The chemical problem at this site on the sugar fermentation stimulation protein homolog from Gammaproteobacteria was one of mixed character. Lysines and arginines projected from loops right beside aromatic and aliphatic side chains, so a binder had to accommodate positive charge and greasy surface within the same patch. The structures and all effects on binding described here came from computational prediction, not from measurement.

Target sequence: MFKPAVLLRRYKRFLADIRLADGREITVHCPNTGSMRNCVVAGSPCWYSDSESKTRKYPQTLELVTTPGGHLAGINTARANELVRQALVDGVITELTGYGSCLREQVYGCERSRIDFLLRDHAQDGRDCYVEVKSVTLMEAEGEGYFPDAVSERGSKHLRELMGAVAQGQRAVLLFCVQHTGIRRVSPADHIDATYGKTLREAQAAGVEVMAYGAVIDPERSLLVLRQPVPVVV

Starting 76-residue minibinder: SAMRRLRERIKEIRERIDSMSGLELRKAKAKLNEAMYEFFEAYNYGYPEEDPPSPEEWEELMDEADELYEEIERRL

Predicted structure:
């Protein structure tokens, strides 16, 4: 359940101060490992959630923000896998329907990465499907989403392992989870991590499928779900 | 421990920051962010650590790390 507040500041990278409707100011967890560039507007509407944990030092979590352009962004990058899981179950990701099972966090590849999802038992496709999920929250120009927002050696490793799955005759997918209502297309951030961009283009040429799905965000109804494909320009 | 790894990362960066290229700075920033995240999570969720910080030690080290992160940003 998303509760409304006013965003005051982000600091020490993983903390945010917010003002509640009753005027109290509290400090909450900011669960974003990226830069959050263009996502922090002092005085803007934001939304937080309460943790069910009773032992966390910061039991509230910042979830949604309003960007300078008036767009809504989900900043909690830990939600990406759950958003994708629900979208898979609901048949939203039409490219990935028809599988009889979905396993999570399976170890695979020569570098022993954990794949986010392993889809199996498709009646018409004998291949297993390896799905790696990446959050996209960076928008540098109107509509232009980018990944990664920092140098990502782990991201490049994951791409190499997806290519390995294709070389072994399996299906491999890189799925961008776009929690930003203003992003209309996703590109690799060559200006931030040129190696990642090069590796992504190699992976696509080798047969790794690259796709993106964007969220519908309605804070008043506590709605955050993937709904629509977003073009990826590699 | 997460605290020790963050301290070592800070020390490594400070020793070389004046000679780092733009690419080296970007890599250092990413590694610093990773160490900061691990330290934050250990504290926030109460992970068992060999050397858990007091609240004051935690604040001081997070402030130190954040300052270095901002310094890297200014150089980029």
């Amino acid at each position: 359940m998303f509760k409304p507040a006013v965003l005051l500041r982000r600091y020490k990278r993983f903390l945010a101060d917010i003002r509640l409707a009753d005027g109290r100011e509290i400090t909450v967890h900011c669960p974003n490992t990226g830069s959050m560039r263009n996502c922090v507007v002092a005085g803007s509407p934001c939304w937080y959630s309460d943790s069910e944990s009773k032992t966390r030092k910061y039991p509230q979590t910042l979830e949604l923000v309003t960007t300078p352009g008036g767009h809504l962004a989900g900043i909690n990058t830990a939600r990406a896998n759950e958003l994708v899981r629900q979208a898979l179950v609901d048949g939203v990701i039409t490219e990935l329907t028809g599988y009889g099972s979905c396993l999570r966090e399976q170890v695979y590849g020569c570098e022993r990465s954990r794949i986010d999802f392993l889809l199996r038992d498709h009646a018409q496709d004998g291949r297993d499907c390896y799905v790696e999920v990446k959050s996209v929250t960076l928008m540098e120009a109107e509509g232009e989403g980018y990944f990664p927002d920092a140098v990502s050696e782990r991201g490049s490793k994951h791409l190499r392992e997806l290519m390995g799955a294709v070389a072994q005759g399996q299906r491999a997918v890189l799925l961008f989870c776009v929690q930003h209502t203003g992003i209309r297309r996703v590109s690799p951030a060559d200006h931030i991590d040129a190696t990642y961009g090069k590796t992504l283009r190699e992976a696509q040429a080798a047969g790794v499928e690259v796709m993106a799905y964007g969220a519908v965000i309605d804070p008043e109804r506590s709605l955050l779900v993937l709904r629509q494909p977003v073009p990826v320009v590699v | 421990s997460a605290m020790r790894r963050l301290r070592e990362r800070i020390k490594e960066i400070r020793e070389r920051i004046d000679s780092m290229s733009g690419l080296e700075l970007r890599k250092a920033k990413a590694k610093l962010n990773e160490a900061m995240y691990e330290f934050f999570e250990a504290y926030n969720y109460g992970y068992p650590e060999e050397d858990p910080p007091s609240p004051e030690e935690w604040e001081e080290l997070m402030d130190e790390a954040d300052e270095l992160y901002e310094e890297i940003e200014r150089r980029l």

The binder's second helix ran across the site, with Asn33 near the target's Arg13 and Thr33, Phe40 against the target's Phe14, Leu15, His29 and Tyr58, and Asn44 beside the target's Lys57. Its third helix faced the target's Lys12 and Arg13. Each candidate carried mutations made on the incumbent, meaning the best binder so far, and was compared with it.

The first candidate combined N33L with N44F and came out far behind in the prediction. Binder Asn33 had hydrogen bonded to the target's Arg13 and Thr33 backbone, while Asn44 had bonded to the backbone of target Lys57 and Tyr58. Neither hydrophobic side chain could supply such bonds, but the candidate could not be placed reliably, so its contacts were unknown.

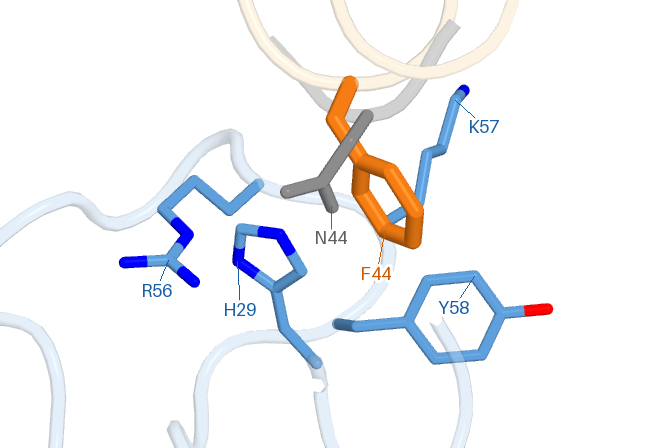
N44F near target His29, Arg56, Lys57 and Tyr58, with the candidate overlaid on the earlier pose (old side chain gray, new orange, target blue). Throughout, dashed lines are the polar contacts of just the one model drawn; the text follows the consensus of the predictions, so the two can differ.

N33M with M36L was expected to reduce affinity greatly. Methionine rested against target Thr33 without asparagine's hydrogen bonds, and position 36 traded target Arg13 for Phe14. The binder shifted, pulling its Tyr37 off target Phe14 and Thr33, which suggested that the lost polar bonds had helped hold the helix in register.

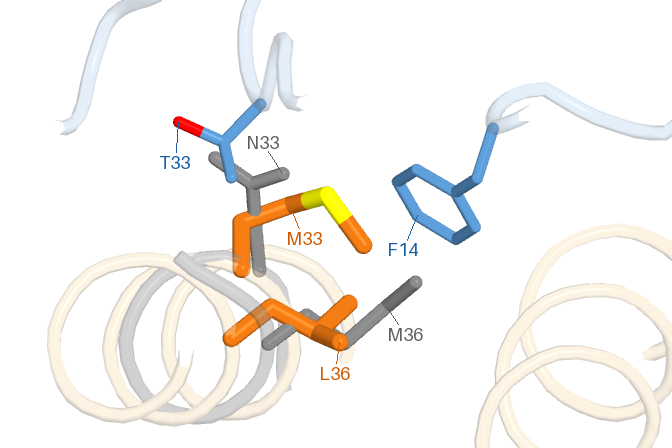
N33M and M36L by target Phe14 and Thr33, with the old binder overlaid on the new pose.

R26G and F40H together fell behind in the prediction. Glycine gave up the contact with target Val151. Histidine stayed among the target's Phe14, Leu15 and Tyr58 and hydrogen bonded to His29 and the Phe14 backbone. A polar ring may have suited this oily spot less well, although glycine could also have loosened the helix.

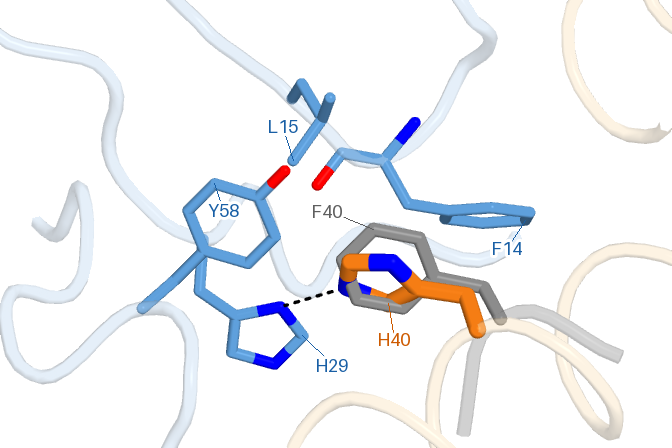
F40H among target Phe14, Leu15, His29 and Tyr58.

Predicted affinity also dropped with Y43H plus Y45D. Histidine still lay against target Lys57, and aspartate turned tyrosine's packing on target Arg56 into a salt bridge. Perhaps an exposed ion pair was worth less than broad aromatic rings covering those long side chains.

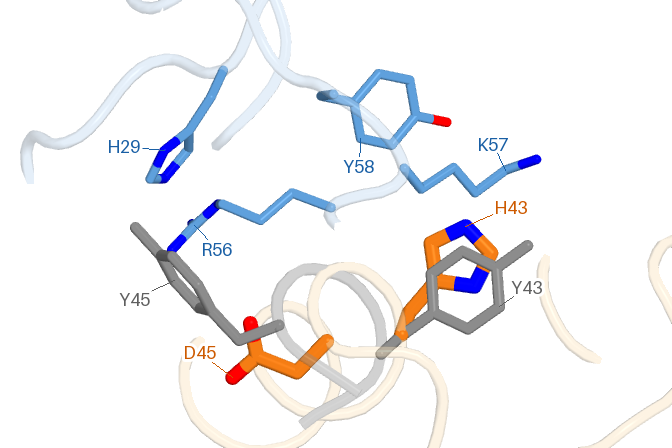
Y43H and Y45D near target His29, Arg56, Lys57 and Tyr58.

The candidate with K31N and Y69D was expected to reduce affinity. Binder Lys31 had only grazed target Glu153, and asparagine made no lasting contact. Tyr69 had both packed against and hydrogen bonded to target Arg13, whereas aspartate offered a salt bridge. Binder Asn33 also lost its bond to the target's Thr33 backbone, which may have offset the charge pairing.

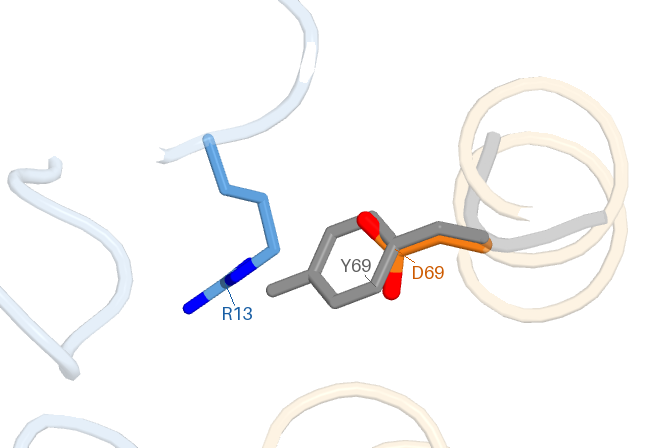
Y69D beside target Arg13.

A large predicted loss followed N44S with W58F. Serine preserved the main-chain bond to target Lys57, but the asparagine side chain's bonds to the target backbone and its packing on Tyr58 disappeared. Binder position 58 touched the target only lightly before and after, making serine's short reach the likelier cause.

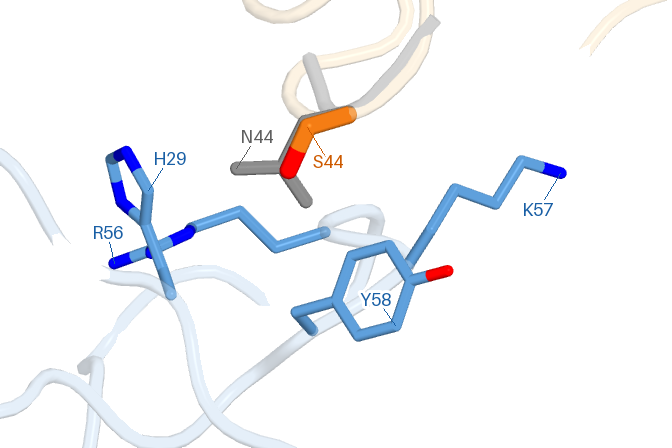
N44S near target His29, Arg56, Lys57 and Tyr58.

E59K paired with D66E came out behind in the prediction. A salt bridge to target Lys12 became a close approach of like charges, a plausible penalty. The longer glutamate at 66 merely brushed target Lys12 and Arg13, where aspartate had packed against Lys12.

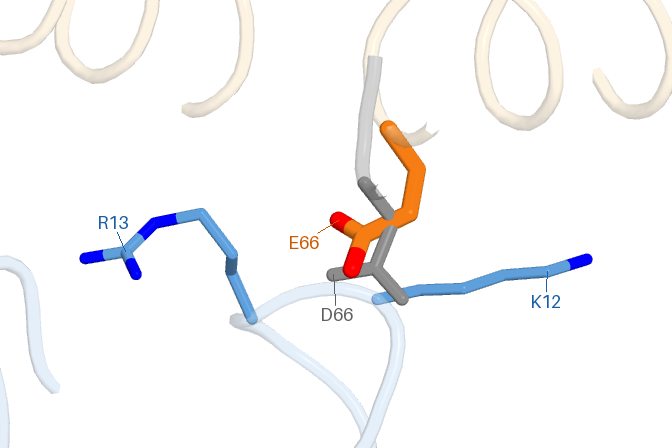
D66E beside target Lys12 and Arg13.

K31Q with E59D left predicted affinity essentially unchanged, and the incumbent stayed. Aspartate maintained the salt bridge to target Lys12, while glutamine surrendered only a marginal contact with target Glu153. Either acid length apparently served at position 59.

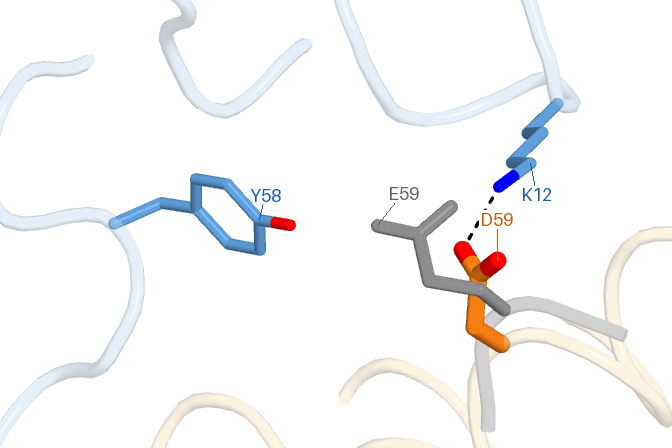
E59D near target Lys12 and Tyr58.

R26E together with D63Q was expected to enhance affinity. Glutamate sat on target Val151 as arginine had, and glutamine replaced a salt bridge to target Lys12 with a hydrogen bond and packing. Binder Glu34 also gained a salt bridge to target Arg154. Removing a positive charge near that arginine may have helped, though neither mutation was isolated. Both were carried forward in the new incumbent.

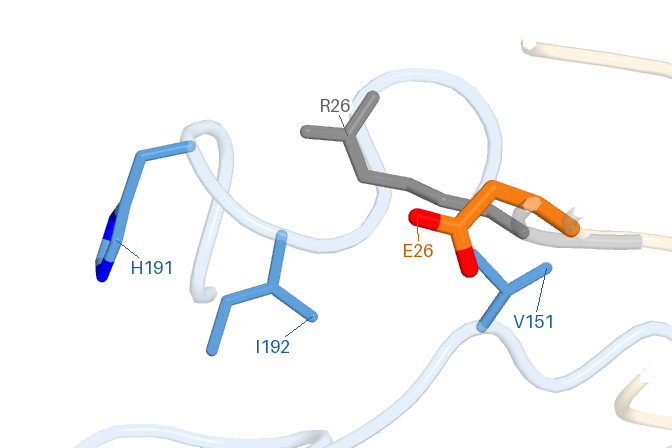
R26E near target Val151, His191 and Ile192.

N33W and Y69W put the next candidate far behind in the prediction. Tryptophan at 33 lay on target Phe14 and Thr33, and the one at 69 on target Arg13, but the original hydrogen bonds at both positions vanished. Binder Tyr37 also left target Thr33. Extra bulk seemed a poor exchange for well-placed polar groups.

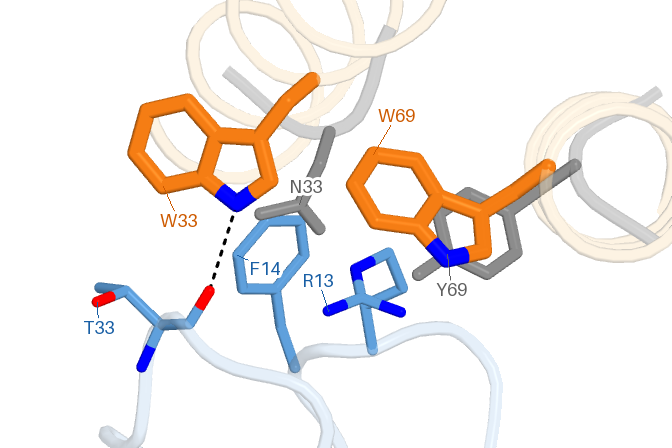
N33W and Y69W by target Arg13, Phe14 and Thr33.

With N44Q and E59S, affinity was expected to fall. Glutamine retained the main-chain bond to target Lys57 and a bond to the Tyr58 backbone, and reached His29 and Arg56, but lost the side-chain bond to the Lys57 backbone. Serine hydrogen bonded to target Lys12 in place of the salt bridge. Either the longer amide or the missing charge could have been responsible.

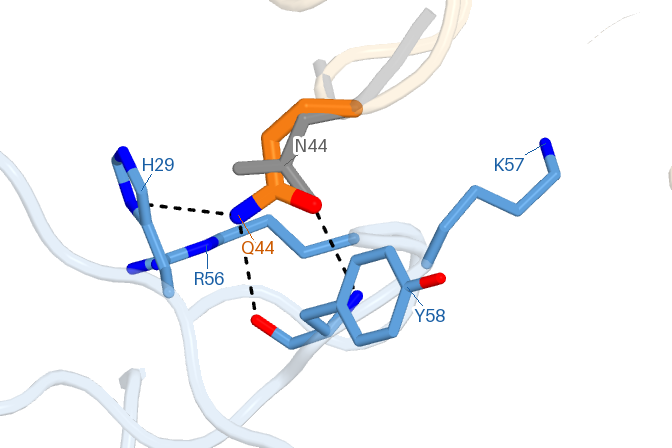
N44Q among target His29, Arg56, Lys57 and Tyr58.

N33Q plus Y69L was expected to reduce affinity sharply. Despite having the same amide as asparagine, glutamine scarcely reached target Arg13 and missed the Thr33 backbone. Leucine packed on Arg13 without a hydrogen bond. A new salt bridge from binder Glu73 to that arginine evidently did not compensate.

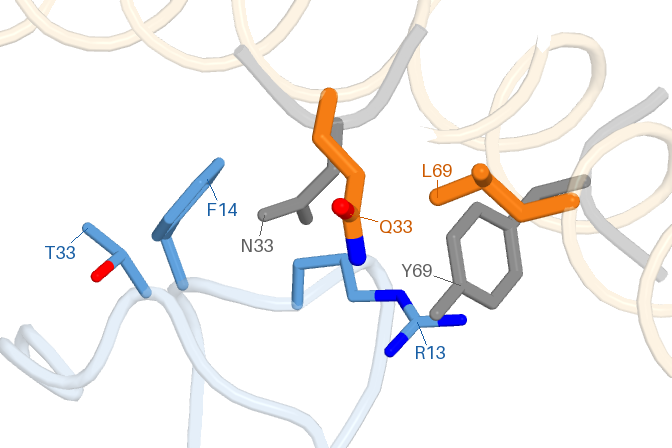
N33Q and Y69L near target Arg13, Phe14 and Thr33.

The prediction placed N44Y with W58I far behind. In the incumbent, binder Asn44 and Trp58 both lay against target Tyr58, with Asn44 also bonding to the loop backbone. No trustworthy pose emerged for the candidate. As with phenylalanine earlier, a ring at 44 may have been too large for that spot.

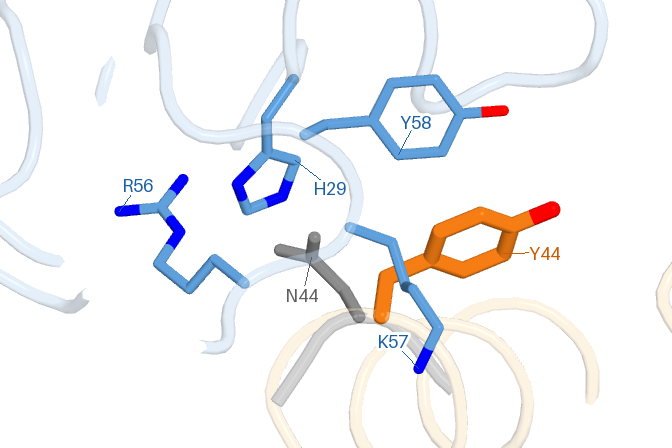
N44Y near target His29, Arg56, Lys57 and Tyr58, with the candidate overlaid on the earlier pose.

F40M and Y45Q lowered predicted affinity. Methionine kept target Phe14 and His29 but left Leu15 and Tyr58 for Pro31, Asn32 and Thr33, while glutamine lost hold of target Arg56. The binder moved, and its Asn33 no longer bonded to the target's Thr33 backbone. The original rings had probably helped to seat the helix.

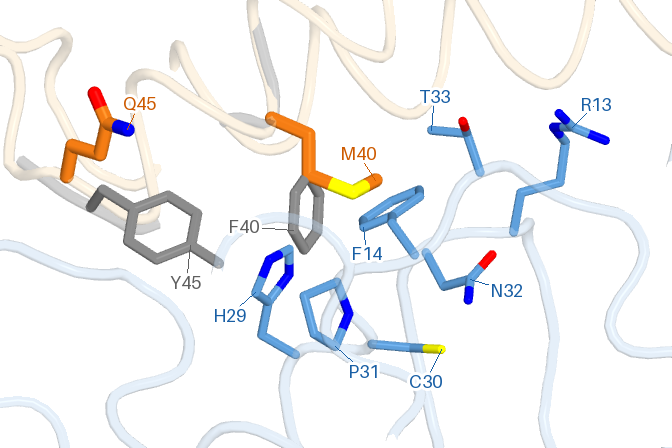
F40M and Y45Q with target Arg13, Phe14 and His29 through Thr33, the old binder overlaid on the new pose.

Combining F40Y with Q63D sent the candidate far behind in the prediction. Tyrosine retained phenylalanine's neighbors and added hydrogen bonds to the target's His29 and Phe14 backbone, while aspartate restored the original salt bridge to target Lys12. These contacts did not explain so large a loss, although burying a hydroxyl can cost more than its new bonds repay.

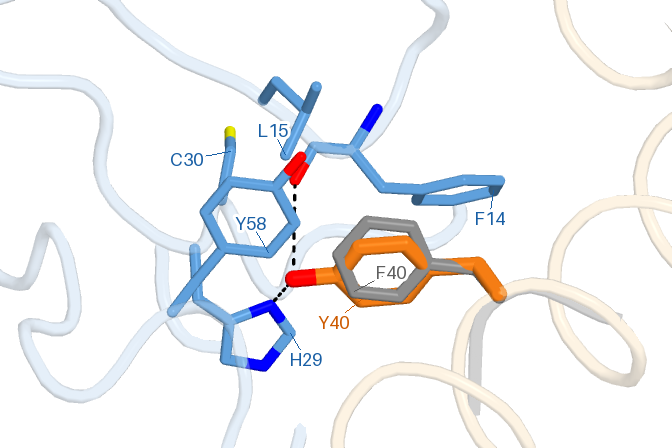
F40Y among target Phe14, Leu15, His29, Cys30 and Tyr58.

Y37H with Q63I was expected to reduce affinity. Tyrosine had packed on target Phe14 and Thr33, but histidine only skimmed Thr33 and Thr77. Isoleucine touched target Lys12 and Phe14 without glutamine's hydrogen bond. The binder settled differently, losing the contact between its Glu26 and target Val151 and the bond from its Asn33 to the target backbone.

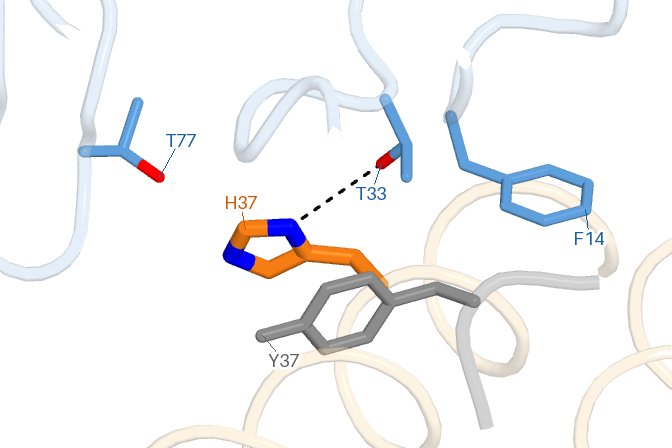
Y37H near target Phe14, Thr33 and Thr77.

E26D with Y37H came out ahead in the prediction, and both mutations were kept. Aspartate remained on target Val151, and this time histidine packed on target Phe14 and Thr33 just as tyrosine had. The previous loss therefore seemed to reflect Q63I or that particular pairing. With the same partners before and after, the contacts did not account for the gain.

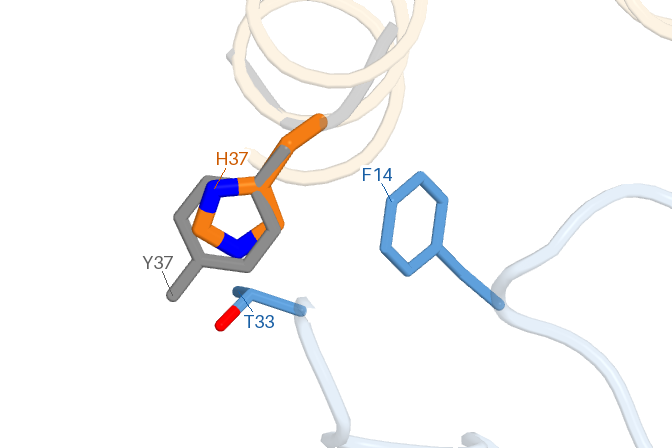
Y37H beside target Phe14 and Thr33.

That candidate was the best overall. It differed from the start by R26D, Y37H and D63Q, had a confidently modelled interface and was expected to bind more strongly. Its Lys27 also formed a salt bridge with target Glu153.

Final binder: SAMRRLRERIKEIRERIDSMSGLELDKAKAKLNEAMHEFFEAYNYGYPEEDPPSPEEWEELMQEADELYEEIERRL

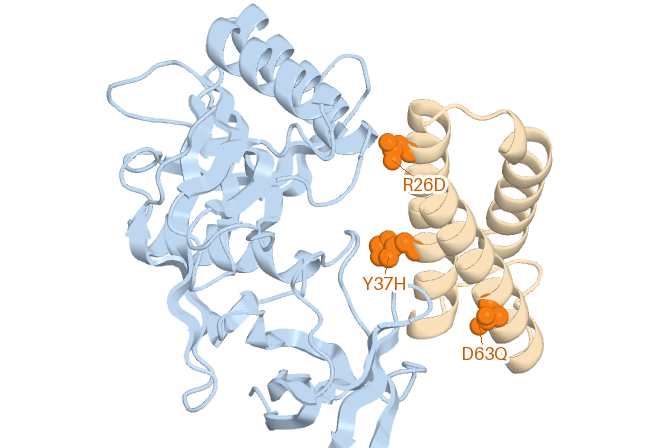
The whole final complex, with the target pale blue, the binder pale orange and the side chains changed from the start as orange spheres.

Because mutations always came in pairs, the lessons about individual positions were inferences. The predictions most consistently favored asparagine at binder positions 33 and 44, where a short amide could reach the target's backbone at Thr33 and at Lys57 and Tyr58. Every candidate that replaced either one fell behind, even with glutamine. Between them, the predictions favored phenylalanine at 40, a nonpolar ring for the target's Phe14, Leu15, His29 and Tyr58, over histidine, tyrosine or methionine.

Around that core, they favored keeping binder Tyr43, Tyr45 and Tyr69 against the target's Lys57, Arg56 and Arg13, respectively. Near target Lys12, the preferred binder residues were an acid at 59 and neutral, polar glutamine at 63. An acid at 26 suited the edge by target Val151, and histidine could serve at 37 when it stayed on target Phe14 and Thr33. The changes to avoid, as far as the predictions went, were resizing the asparagines or making them hydrophobic, adding polarity at 40, placing a positive charge beside target Lys12, and trading tyrosine packing for a salt bridge simply because the site was basic.